# Side chains at the interface of a minibinder and a Rhodococcus PE family protein

The starting design is a three-helix minibinder of 82 residues that lays its second and third helices against the helices of its target, a PE family protein from Rhodococcus.

Target sequence, possibly a single domain: MVLQVDIDALRSFAKALHSIASQIDQIGIASSVRMPVSGTEVASADVSGKILDAYALLGAQIGEMGGNADSSASGYEAVETAFRDQLKKYDSGVQ

Starting design: SKELIKEIYSIAEEVKKEGEKALKKKDVDKSAVKALMNARKILVDELEKAKKSNMSEKVSEMILETIKVTLKRIKSALKELA

Backbone model:
């Protein structure tokens, strides 16, 4: 039996991560309207893009775990393994 | 689980300090810093929700580890902006 509280928690958390990703997208917009100064503007835009990509990936993975848990308990375990693998790669500093 | 929560609070405090330091710099993009500090606040709220939830330990650990990793990435982003 799939635990509904686990599914709800994963989906709620996925929404929070997507909200963070959306807010971080605004960093790229704000950076693009400033006059360029040395490397600061370029560094800010680069950080925004990498952070946005990272959050979108994590949010999508967590959402997939929630959806798979809706479908089947066995599907949940398979997706969890894939999620942990992706998170480990992300934490190791792959940019 | 108690040790992981303690680690997350410690990293969240480091992010707050990095953000406050960055806001004092003359040439920093302050709106970017404030957005990253708001992301920190959202993640701390998610930690508080996880602490109160009756989810399984396995799912709780996954959420908490993701919060930890995301805060570490926000800290790095704040250091690059400063």

On binder helix 2, A35, L36, A39, I42 and L43 cover a hydrophobic strip formed by target I20, I24 and I27. On helix 3, I63, T66 and I67 gather around target F13. Binder D29, N38 and S56 add hydrogen bonds to target S31, Q23 and D6, respectively.

All structures are computed, and every effect comes from comparing predicted interfaces, not from measurement. Each step mutates the template, the best binder so far.

## The loop before helix 3 and the isoleucine strip

The first step, N54M, changes a binder loop residue that grazes target V5. The mutation seems inconsequential for predicted binding. Methionine makes the same glancing contact, probably too exposed to profit from being hydrophobic.

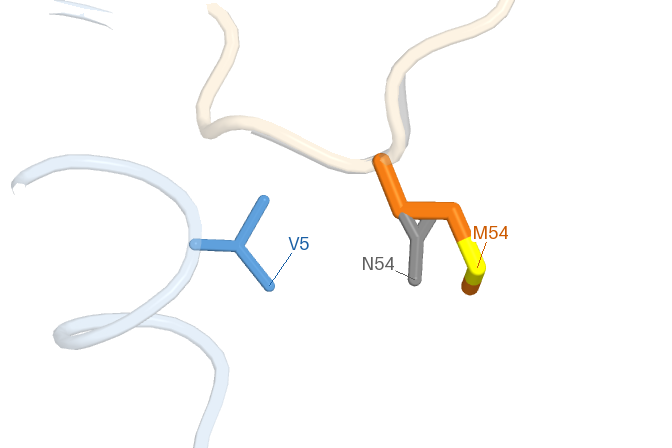
N54M beside target V5, with the old side chain in gray, the new in orange and target residues in blue. Throughout, dashed lines are the polar contacts of just the one model drawn; the discussion ignores those that don't recur across predictions.

L36K replaces a helix 2 leucine resting on target I24 and I27. The variant is predicted to bind more loosely than the template. Lysine finds no stable partner, and binder D29 loses its hydrogen bond to target S31. A charged group is presumably a poor cover for two isoleucines.

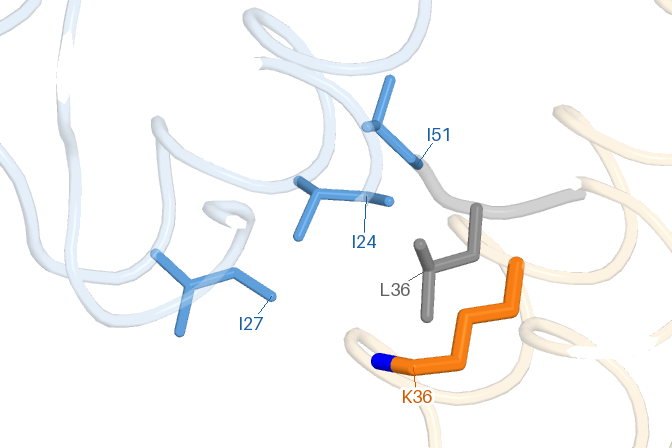
L36K with target I24, I27 and I51.

## The end of helix 3

A77N alters an alanine with no lasting target contact. It is computed to be neutral for binding. Asparagine reaches target L58, but an amide probably gains little against a hydrocarbon side chain.

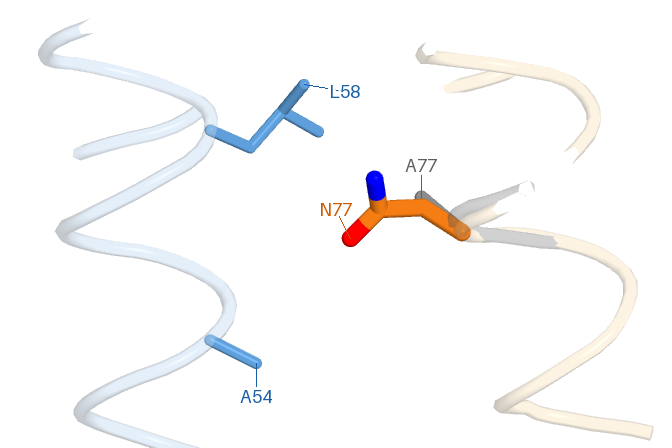
A77N with target A54 and L58.

One turn further on, L81Q replaces a leucine that also lacks a stable partner. The mutation appears favorable to predicted binding and enters the template. Glutamine forms a hydrogen bond with target Y55, a likely source of the gain, since a leucine side chain cannot make one.

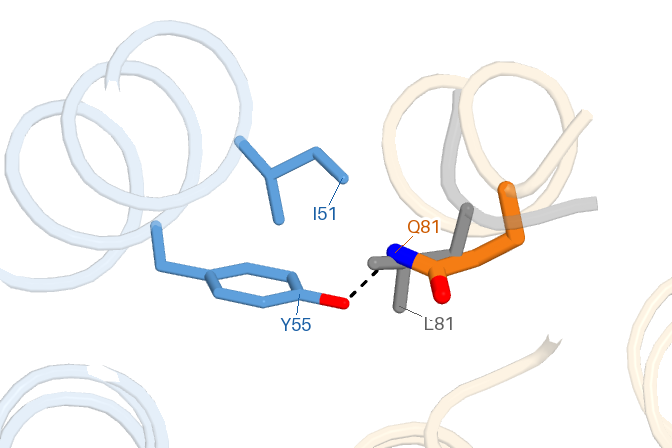
L81Q with target I51 and Y55.

## Across both contact helices

L43F+S53A+R73K changes three binder residues: L43 on helix 2 lies against target I20, S53 in the loop brushes target V5, and R73 on helix 3 leans on target Q61. The combination is modelled as looser than the template and is dropped. The binder shifts, with F43 meeting target F13, L17 and I20, and K73 bonding to the backbone of target Y90. A53 has no stable contact, and helix 2 loses packing against target I24 and Y55. The bulkier phenylalanine may force the move, but no mutation is tested alone.

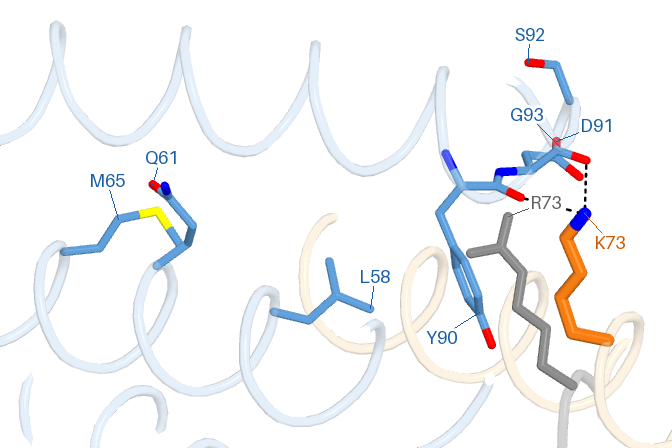
R73K with target residues including Q61, M65 and Y90.

K58R exchanges positive side chains at the start of helix 3, where the lysine in this template only skims target Y76. The exchange is predicted to be neutral. Arginine skims the same residue, apparently offering nothing new.

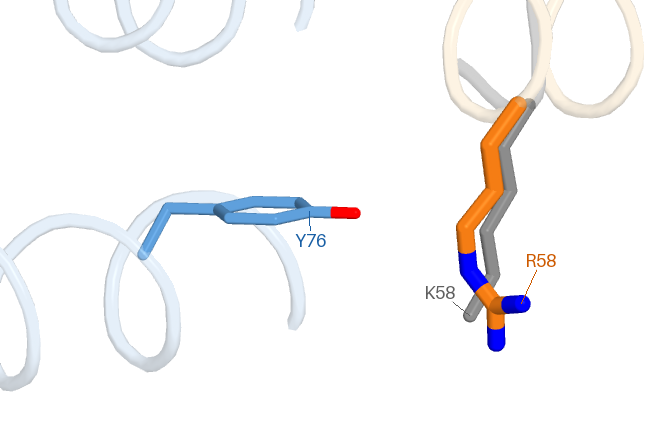
K58R beside target Y76.

D29E+L36R+A39W alters the loop aspartate bonded to target S31 and the helix 2 residues covering target I24 and I20. The set appears strongly unfavorable to predicted binding. The binder can no longer be placed reliably, so its new contacts are unknown. Charge and bulk on the isoleucine strip are plausible causes, though their shares cannot be separated.

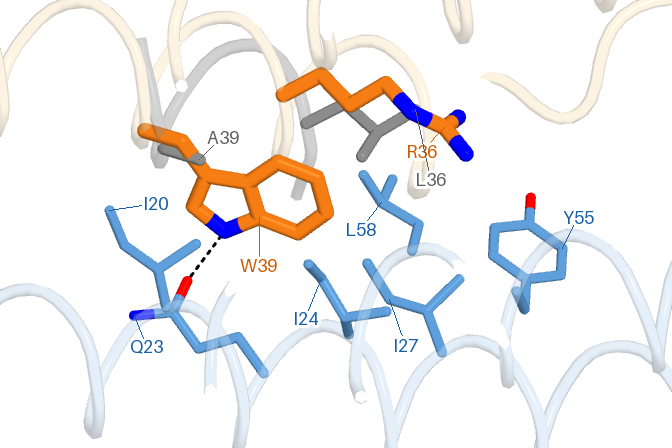
L36R and A39W with target residues including I20, I24, I27 and Y55.

T70A shortens a helix 3 threonine that sits against target I62. The variant is expected to bind more tightly and becomes the template. Alanine itself only brushes target M65, while binder I74 now reaches target I62. The smaller side chain may let a more hydrophobic neighbor take over that surface.

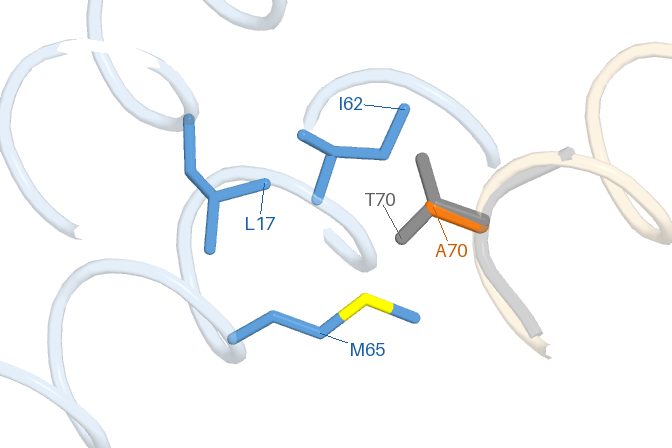
T70A with target L17, I62 and M65.

S31Y+A35T+K58R changes S31, which has no stable contact at the start of helix 2, A35, which lies on target I27, and K58, which grazes target Y76. The combination is predicted to favor binding, and all three mutations are carried forward. Y31 lies against target I27 and R34, T35 spans target Q23, I24 and I27, and R58 remains marginal. Because K58R alone changes little, wider coverage by helix 2 is the likely explanation, although neither mutation there is isolated.

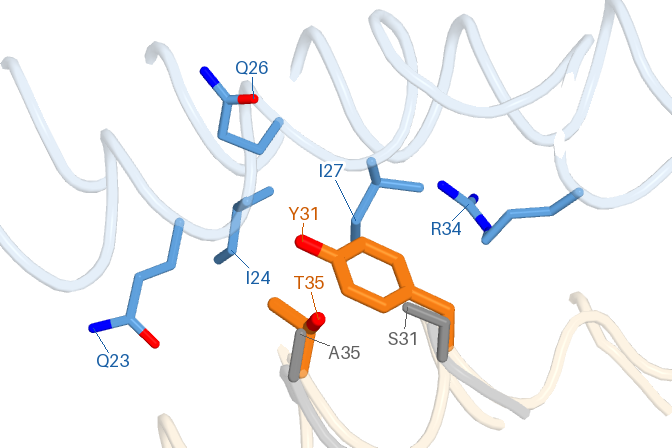
S31Y and A35T with target Q23, I24, Q26, I27 and R34.

## Along the face of helix 3

T66N replaces a threonine touching target F13 and M65. It seems to make no real difference to predicted binding. Asparagine keeps both contacts, suggesting that either small polar residue fits.

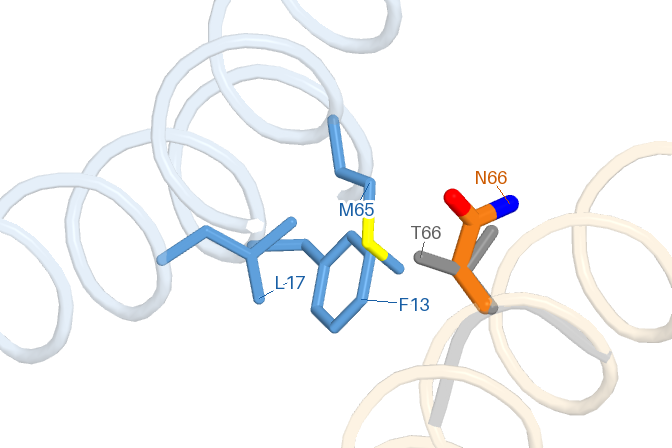
T66N with target F13, L17 and M65.

E80M replaces a binder glutamate with no consistent partner. Its modelled binding is about the same as the template's. Methionine reaches target I51 and A54, and the contacts do not explain why this added packing brings no gain.

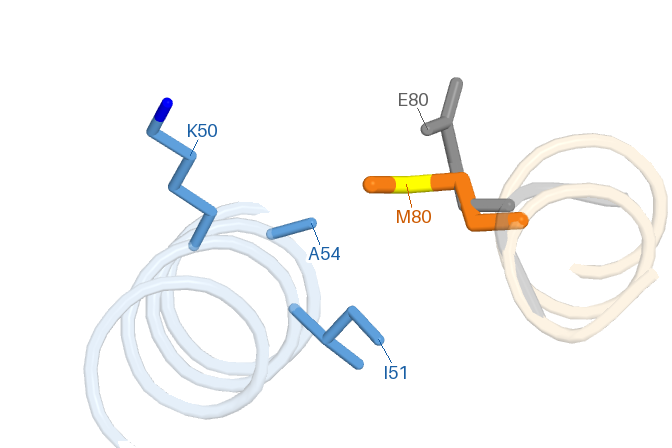
E80M with target K50, I51 and A54.

Q81L restores the original leucine where glutamine both touches target Y55 and hydrogen bonds to it. The reversal is computed to be unfavorable, so glutamine stays. Leucine still touches the tyrosine but loses the bond, and binder T35 and I74 lose target I24 and L58, respectively, although binder L36 gains target I27. This supports the inference that the polar contact helps seat the binder.

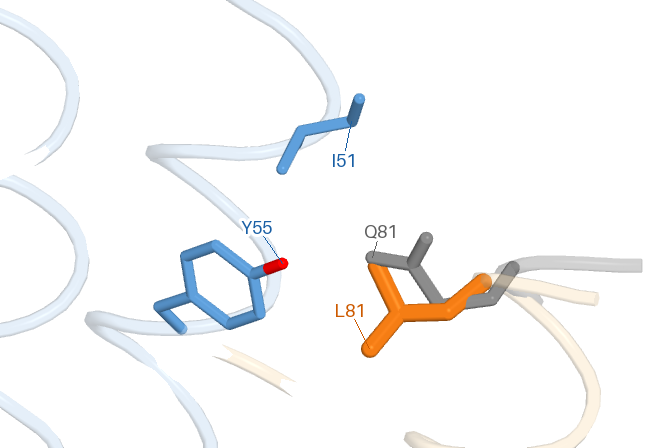
Q81L with target I51 and Y55.

S10N+T66N+E80M combines a change on helix 1, where S10 has no target partner, with those at T66, against target F13 and M65, and at the unengaged E80. Together they appear inconsequential for predicted binding and are not kept. N10 stays free, while N66 and M80 repeat their earlier contacts, with no sign of cooperation.

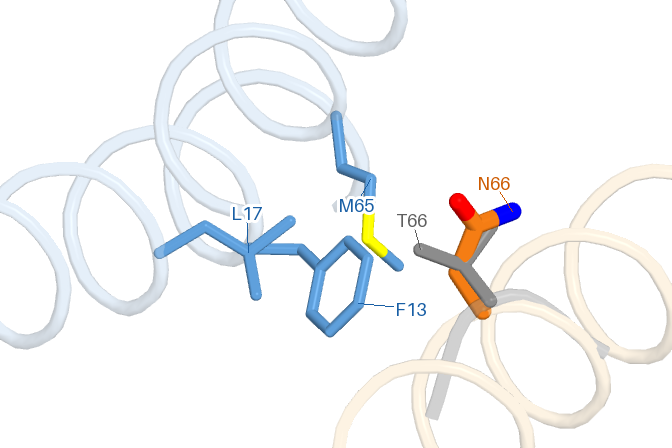
T66N, within the triple mutant, with target F13, L17 and M65.

## Around target Q61 and the isoleucine strip

R73L replaces the helix 3 arginine, which now hydrogen bonds to target Q61. The variant is predicted to be far looser than the template. No reliable binding arrangement emerges, and the loss of a side chain able to bond with the glutamine is a plausible reason.

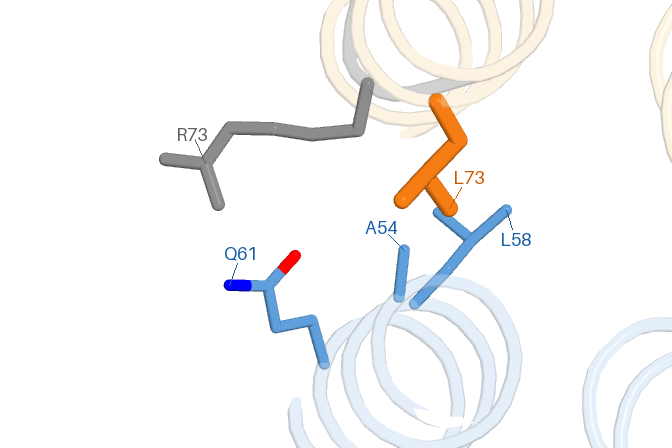
R73L, overlaid on the template's pose, with target A54, L58 and Q61.

Y31E+A32F+T35N changes three helix 2 residues around target I27. Y31 also touches target R34, A32 touches target Y55, and T35 touches target Q23 and I24. The set is computed to be strongly unfavorable. All three keep I27, but E31 loses target R34 despite its opposite charge, and N35 loses target I24. F32 still meets target Y55, whose hydrogen bond to binder Q81 disappears. Crowding at the tyrosine and thinner coverage of the strip may both contribute.

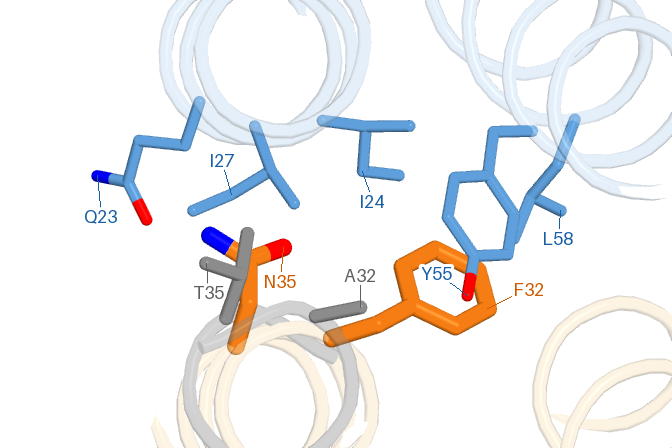
A32F and T35N with target Q23, I24, I27, Y55 and L58.

R73N puts a short amide in place of the arginine bonded to target Q61. It seems to leave predicted binding about unchanged, and arginine is retained. Asparagine preserves the bond. Set beside R73L, this suggests that hydrogen bonding matters more here than charge or length.

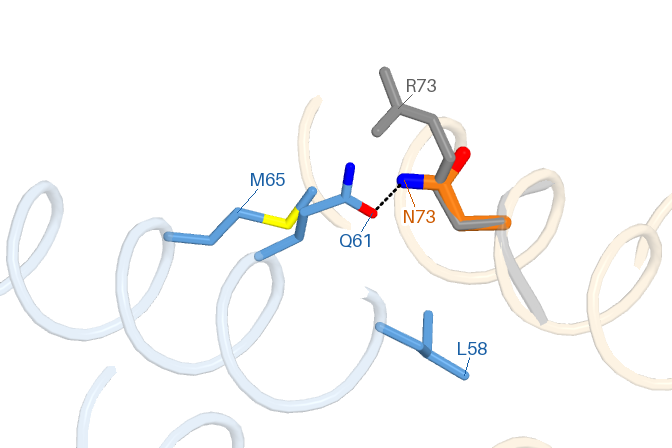
R73N with target L58, Q61 and M65.

A39R replaces the helix 2 alanine facing target I20. Binding is expected to be much looser than the template's. Arginine reaches target I20, I24 and L52, but the binder shifts: its A32 leaves target I27 and Y55, and its T35 leaves target I24. A new salt bridge from binder R58 to target E80 does not compensate. As the combination containing A39W also suggests, this position probably has little room.

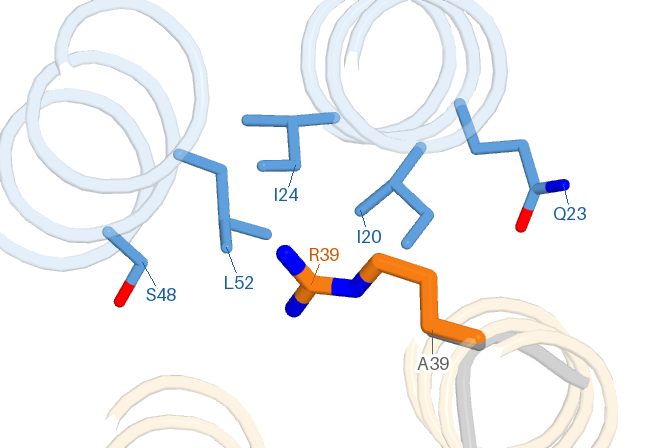
A39R with target residues including I20, I24 and L52.

## The interface as a whole

The best design carries S31Y+A35T+K58R+T70A+L81Q. Its interface is modelled with confidence, and it is predicted to bind far better than the starting design.

Final design: SKELIKEIYSIAEEVKKEGEKALKKKDVDKYAVKTLMNARKILVDELEKAKKSNMSERVSEMILETIKVALKRIKSALKEQA

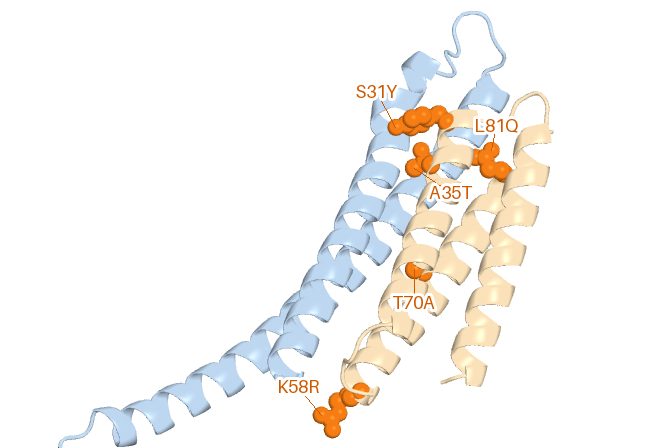
The final complex, with the target in pale blue, the binder in pale orange and the mutated side chains as orange spheres.

The predictions favor a binder whose helix 2 fits closely over target I20, I24 and I27, with leucine at 36, alanine at 39 and, as a group, tyrosine at 31, alanine at 32 and threonine at 35. On helix 3, binder I63 and I67 cover target F13, although neither is varied, and alanine is preferred to threonine at 70, beside binder I74 on target I62. Hydrogen bonding side chains are favored at two sites: arginine or asparagine at 73 for target Q61, and glutamine at 81 for target Y55.

The same predictions disfavor long charged or bulky replacements at binder positions 36 and 39, and leucine at 73 or 81. Extra contacts from 77 and 80 bring no computed benefit, so touching more of the target appears to matter less than keeping both helices seated.